An aspartate in a loop stands out on a binding site built mostly from helices, where it presents a negative charge beside a stretch of largely nonpolar side chains. The site belongs to a VapC family toxin from a type II toxin-antitoxin system of Xanthobacter, and the binder is a nanobody (VHH) of 118 residues. All structures and outcomes here are computed predictions, untested by experiment.

Target sequence: MIAYVTGTAIAEILADGPEALDLTTAIEAAKKVFTSSAAIYQAATILMDRHGLDAKMAMHGAESFARLAGIKVLPTTDQVYFDALTAREQQRRPGSNEPPDENALLDMAMCQQFRFPPRLLTAEGSASVR

Starting nanobody: EVQLQASGGGLVQPGGSLRLSCAASGIDVLFYSMSWYRQAPGKQREVVATIRSLGGPEYQDSVEGRFTISRDMAKNTVYLQMNSLKPEDTAVYFCNARTGTLRPLDYWGQGTQVTVSS

Structure prediction before any mutation:
Amino acid sequence: MIAYVTGTAIAEILADGPEALDLTTAIEAAKKVFTSSAAIYQAATILMDRHGLDAKMAMHGAESFARLAGIKVLPTTDQVYFDALTAREQQRRPGSNEPPDENALLDMAMCQQFRFPPRLLTAEGSASVR
Amino acid sequence: EVQLQASGGGLVQPGGSLRLSCAASGIDVLFYSMSWYRQAPGKQREVVATIRSLGGPEYQDSVEGRFTISRDMAKNTVYLQMNSLKPEDTAVYFCNARTGTLRPLDYWGQGTQVTVSS
């Protein structure tokens, strides 16, 4: 079983949040685990906003966690951004003021790069865009 | 190549004090829940104090008020200041760093012996 770990999951684990145990258990159970450069950036922003870290420490924490946990960090390519924008366009509703969940769109677009869909490992019960 | 180096144990009389140190390399102690465990002969290993990842300290009831766990980011080291020591504190003390149950991120240091006897 292949897994994809989102930035919210990385931040949750690093902060030892309530979902950290379930997330690390799922990472241990997966045969291969991936994340992306966009997810590392998202994890770093969460660490900065919620935990007061400066950018250098936040980025270092997220990157070092992925390395130590054996999580392969994939590049976030132009195609991924285009796929996320396409999904964003398809979800737009006329007259709605609800902002899109940009990170969920990127997570979904990353998962679509796989030949076989990975298990999505995320925190705060991220609703699957697909 | 994560290493946790525990030190500072010794022999003290009841009422005495010791300071244990856990120097870490290969990880930053800020991003891990750092704990001191102890194991007395014939007993199960038990958690004594934890300083949570990005957070503050927690203590076992029997040591609260006597022991203080702290983090020194400049030295990448966790301390356990043990005051008012009692014979029942006699044990091998172990430093642990963890995030959940993930084995590459659940690291143990070697033990350091603390003996409290008159």

Residues are numbered sequentially along each chain, not by an antibody numbering scheme. Each variant is compared with the parent, meaning the best design up to that point.

All three binding loops of the starting nanobody reach the target. In CDR1, D28 hydrogen-bonds to target H60, F31 lies on a nonpolar patch, and S33 hydrogen-bonds to the loop aspartate, target D16. In CDR2, S53 bonds to the backbone of target L14, while L54 rests against target A15, H51 and L53. CDR3 runs across the helices, from target I13 and the segment between L21 and E28 over to target F65, L68 and A69.

The first variant combines D28N with L105V, and it ranks lower than the parent. In the parent, binder D28 bonds to target H60, and binder L105 lies against target F65 and L68. Asparagine removes the charge from the former site and valine shortens the side chain at the latter. The variant has no reliable modelled pose, so its contacts are unknown, and this comparison cannot divide the loss between the substitutions.

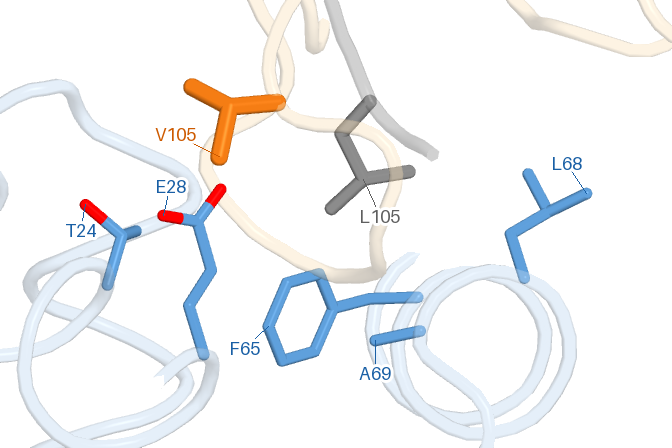
L105V is overlaid on the parent's pose near target F65, L68 and A69, with the old side chain gray, the new one orange and target residues blue. Each close-up shows one of several predicted models, with close polar atoms joined by dashes; the discussion ignores those that don't recur across predictions.

With L54E in CDR2, predicted binding is weaker. The parent's leucine fits against target A15, H51 and L53, a surface made of a methyl group, an imidazole ring and another leucine. The glutamate variant cannot be placed with confidence. A likely explanation is that a carboxylate must shed water to occupy this spot and receives too little in return.

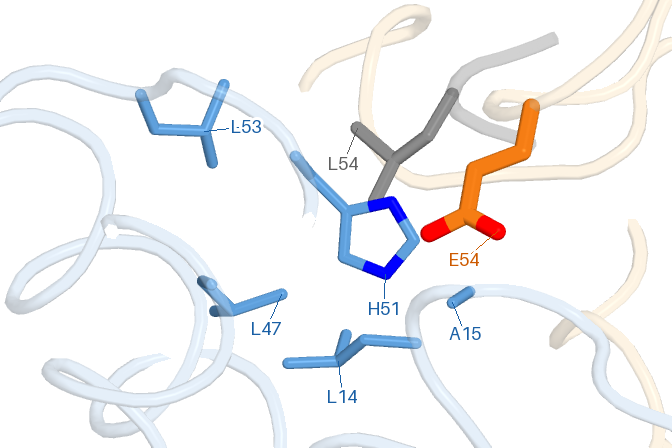
L54E is overlaid on the parent's pose beside target A15, H51 and L53.

The CDR3 substitution T101L is computed to be unfavorable. Binder T101 touches target L21, hydrogen-bonds to target T25, and uses its backbone to bond to target T24. Leucine offers more nonpolar surface but has no hydroxyl. No dependable pose emerges, so the loss of a side-chain hydrogen bond and the added bulk both remain possible causes.

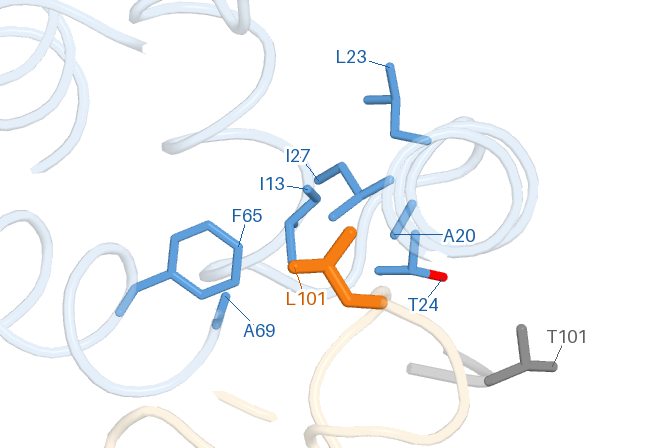
T101L is set onto the parent's pose among target I13, T24, I27 and F65.

Tried alone, L105V is inferior by the score. Leucine reaches target F65 and L68, whereas valine is a carbon shorter and branches next to the backbone, so it probably covers them less well, although its actual placement is uncertain. This substitution is enough to lower the rank without D28N, whose own effect remains unknown.

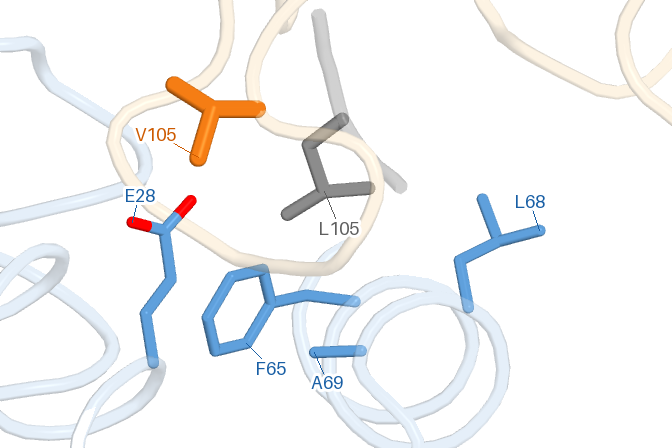
L105V appears on the parent's pose with target E28, F65, L68 and A69.

When F31Y is introduced in CDR1, the modelled interface deteriorates. The phenyl ring of binder F31 sits among target L14, L53, M57 and G61, where the glycine's lack of a side chain lets a ring approach the helix closely. Tyrosine adds only a hydroxyl, yet the variant finds no convincing pose. The patch may have neither room nor a hydrogen-bond partner for a polar atom at the tip of the ring.

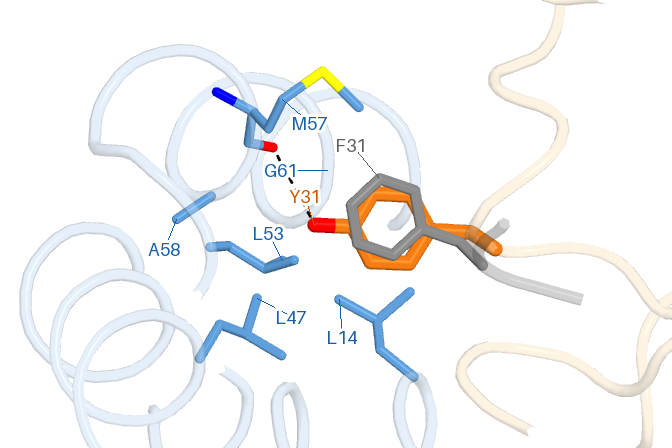
F31Y is shown with target L14, L47, L53, M57 and G61.

L105H ranks lower than the parent. It exchanges the leucine that covers target F65 and L68 for a flat, polar ring, and the resulting complex is too uncertain to read. Histidine can stack with phenylalanine in principle, but taken with the valine result, this suggests that the position needs both the reach and the nonpolar character of leucine.

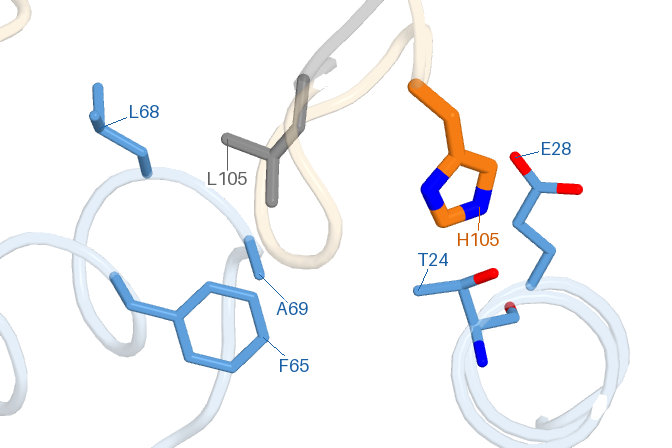
L105H is superimposed on the parent's pose near target F65, L68 and A69.

Predicted binding is weaker for G100E. Binder G100 only grazes target L21 and T24, and there is no trustworthy pose for the glutamate, so direct contacts explain little. Glycine may permit a backbone turn or a close approach that a larger residue hinders. The added negative charge could also be unwelcome near target D16.

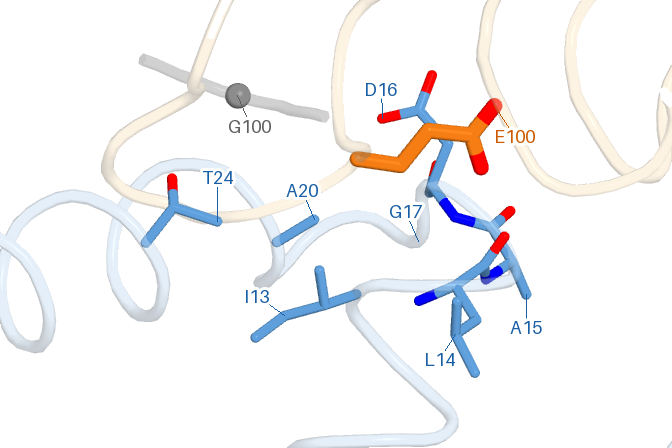
G100E is laid onto the parent's pose beside target I13, D16, A20 and T24.

S33N in CDR1 is computed to be favorable. Serine already hydrogen-bonds to target D16, and asparagine keeps a bond to that residue while also settling against it. The amide is a good donor for a carboxylate and extends farther than a hydroxyl, so it plausibly fills a small gap without giving up the polar pairing. This variant becomes the parent.

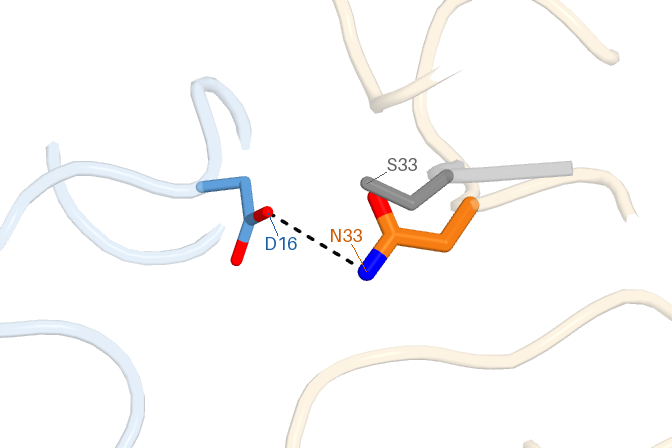
S33N is shown next to target D16.

On the new parent, D28F ranks far lower. The aspartate's hydrogen bond to target H60 is one that a phenyl side chain cannot make, and the variant cannot be positioned reliably. Target M57 is nearby as a potential nonpolar partner, but the result suggests that a small polar group suits this location better than a bulky ring.

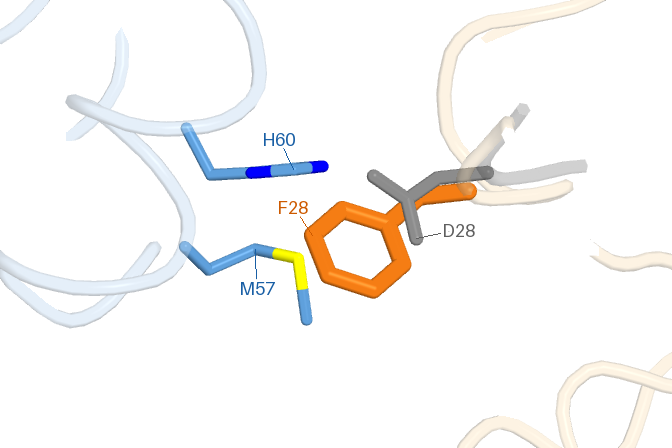
D28F is shown with target M57 and H60.

L30P and G100E are made together, and the modelled interface deteriorates sharply. In the parent, binder L30 brushes target L53 and M57, and binder G100 brushes target T24. The variant yields no credible pose. Proline restricts the backbone and might displace the neighboring F31, while G100E has already proved unfavorable on the earlier parent. Since L30P is not tested alone, its share of the loss is unknown.

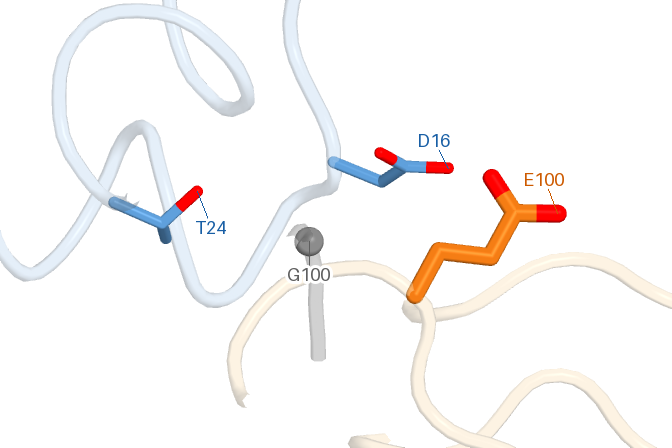
G100E is shown with target D16 and T24.

The pair Y32F and Y107V is superior by the score. Both binder tyrosines make only glancing contact with target L68. Afterward F32 does the same, and V107 has no persistent contact with the target. Elsewhere, binder L30 gains contact with target M57, while binder L102 loses target I27 and binder L105 loses target A69. These shifts do not clearly explain the gain, which may come from the way the loops settle against the rest of the nanobody. Neither substitution can be credited separately, and both pass into the new parent alongside N33.

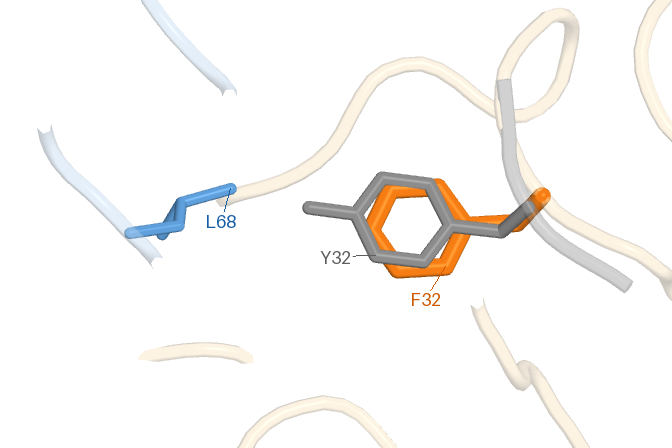
Y32F is shown beside target L68.

With F31W, predicted binding is much weaker. Phenylalanine still occupies the patch formed by target L14, L53, M57 and G61 in the parent, but the tryptophan variant has no well-defined placement. Indole is larger and carries a polar NH. As with tyrosine, it seems that being aromatic is not enough, and that the size or polarity of the ring matters.

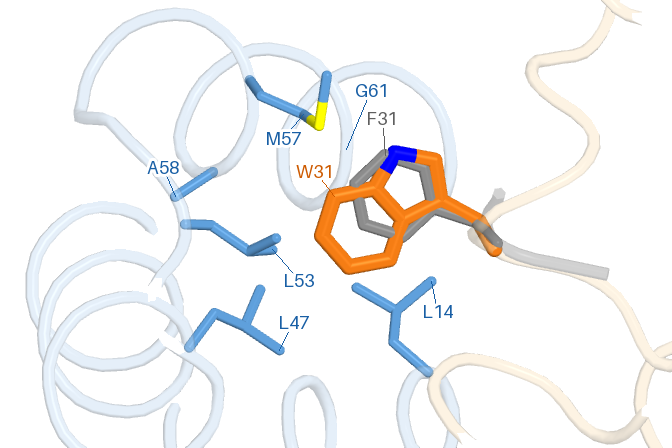
F31W is shown among target L14, L53, M57 and G61.

G26A leaves the rank essentially unchanged. Glycine and alanine alike only skim target L68. Binder L102 regains target I27, binder L105 regains target A69, and binder L30 leaves target M57. That reverses the shifts seen with Y32F and Y107V at no evident cost, which suggests that they were not the source of that pair's advantage. The parent keeps G26.

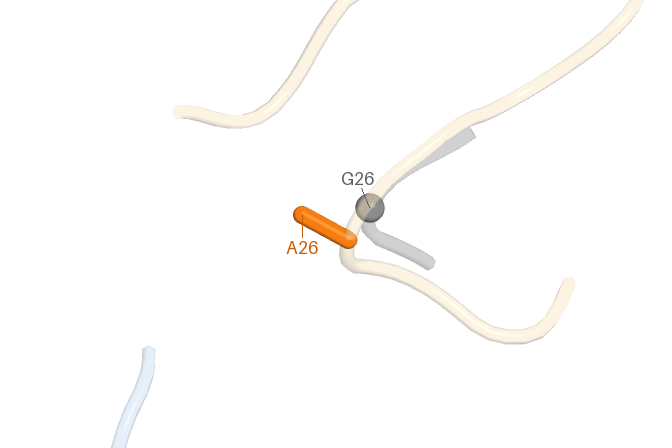
G26A is shown with no target residue close enough to be drawn.

F31Y, now made in the parent carrying N33, F32 and V107, is computed to be strongly unfavorable. Once again the phenyl ring's contacts with target L14, L53, M57 and G61 give way to an uncertain pose. Seeing the same direction of change in two backgrounds supports the inference that this patch accommodates an added hydroxyl poorly.

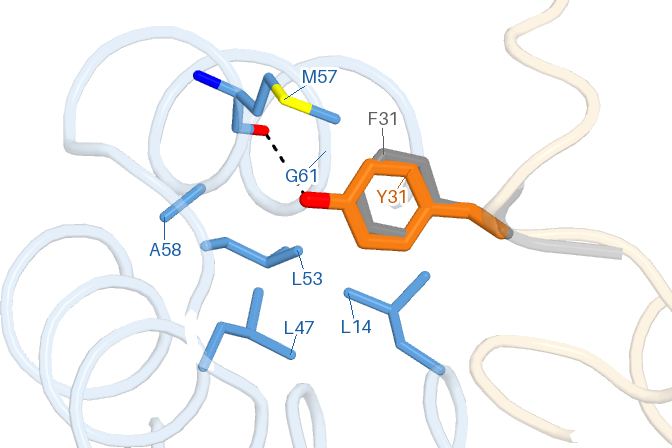
F31Y appears with target L14, L47, L53, M57, A58 and G61.

T99I in CDR3 ranks far higher. Although binder T99 touches target I13 in the starting design, it has no lasting target contact in the current parent. Isoleucine keeps the branched shape of threonine but replaces the hydroxyl with an ethyl group, and it reaches target F65.

The neighboring residues respond as well. Binder T101 gains a hydrogen bond to the backbone of target T25, binder L102 recovers target I27, and binder R103 comes to lie against target E28, while in CDR1, L30 loses target M57. A reasonable reading is that the new nonpolar contact seats the whole of CDR3 better on the helices. I99 is carried forward.

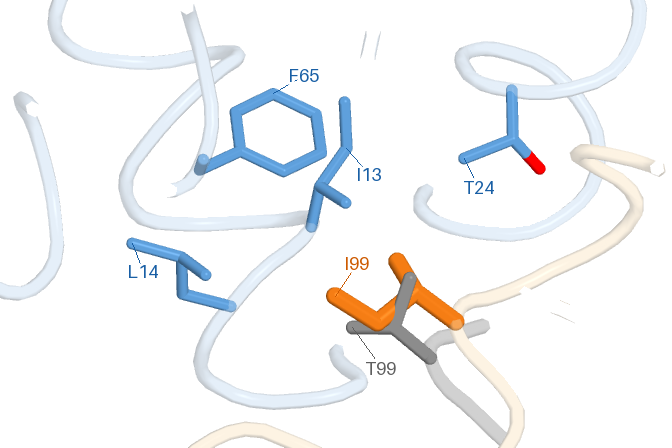
T99I is shown with target I13, L14, T24 and F65.

L54R is markedly inferior by the score. Arginine retains the leucine's contacts with target A15 and H51 but trades target L53 for D16. Bringing a positive side chain to an aspartate might look attractive, yet binder N33 loses its hydrogen bond to target D16, binder R52 its bond to the D16 backbone, and binder S53 its bond to the backbone of target L14. New contacts from binder D28 to target M57 and from binder L30 to target L53 do not compensate. Arginine appears to disrupt an established polar network, and since glutamate also ranks lower here, the position probably favors a nonpolar side chain over either charge.

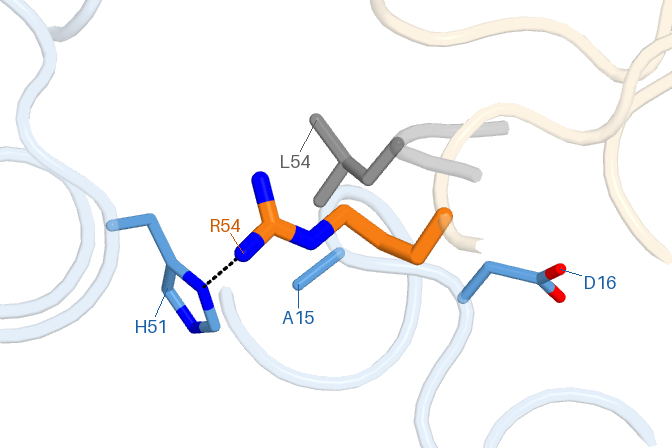
L54R is shown near target A15, D16 and H51, with the parent laid onto the variant's pose.

For S53E, predicted binding is much weaker. The small hydroxyl of binder S53 hydrogen-bonds to the backbone of target L14. Glutamate instead presses against target D16, putting like charges close together, and binder N33 loses its bond to that aspartate. Repulsion and the lost hydrogen bonds probably act together, and the parent retains serine.

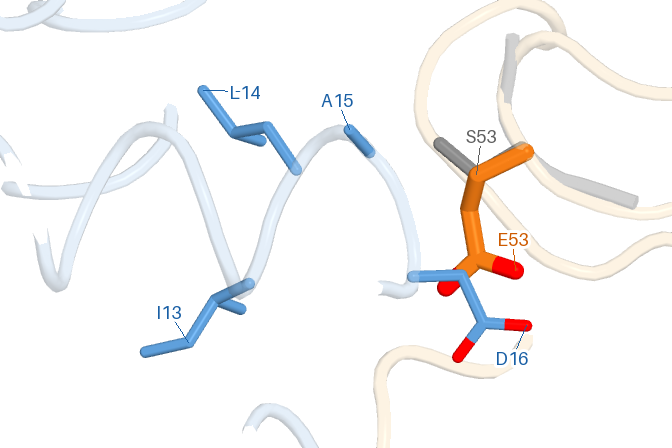
S53E is shown with target I13, L14, A15 and D16.

The best design overall carries S33N, Y32F, Y107V and T99I, and it ranks far higher than the starting nanobody, with a confidently predicted interface.

Final nanobody: EVQLQASGGGLVQPGGSLRLSCAASGIDVLFFNMSWYRQAPGKQREVVATIRSLGGPEYQDSVEGRFTISRDMAKNTVYLQMNSLKPEDTAVYFCNARIGTLRPLDVWGQGTQVTVSS

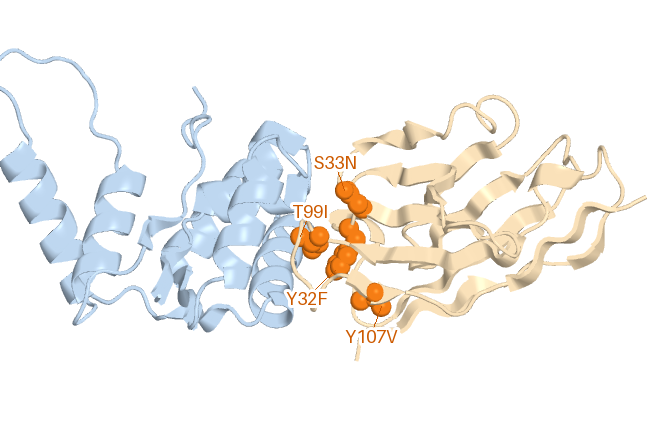
The whole final complex shows the target in pale blue and the binder in pale orange, with side chains that differ from the start as orange spheres.

Against this target, the predictions favor closely fitted nonpolar side chains on the helical surfaces. Binder position 31 is best served by phenylalanine, lying on target L14, L53, M57 and G61, and position 54 by leucine, against target A15, H51 and L53. In CDR3, the aliphatic residues I99, L102 and L105 gather around target F65, with L102 extending to target T24, I27 and E28, and L105 to target L68 and A69.

Around target D16, the predictions favor hydrogen-bond donors of suitable length: asparagine at binder position 33, arginine at 52 for a salt bridge and a backbone bond, and a small serine at 53 for the backbone of target L14. Binder T101 supplies hydrogen bonds to target T24 and T25, and binder R103 rests on target E28. At the margin, binder F32 and V107 are favored as a pair, for reasons the contacts leave open.

The binder changes that the predictions disfavor are a larger or more polar ring at 31, a shorter or polar residue at 105, either charge at 54, and glutamate at 53 or 100, near the target's aspartate. They also argue against replacing the polar D28 or T101 with a bulky nonpolar residue. Added nonpolar surface is rewarded most clearly at position 99, where it reaches a nonpolar partner without costing a hydrogen bond to the target.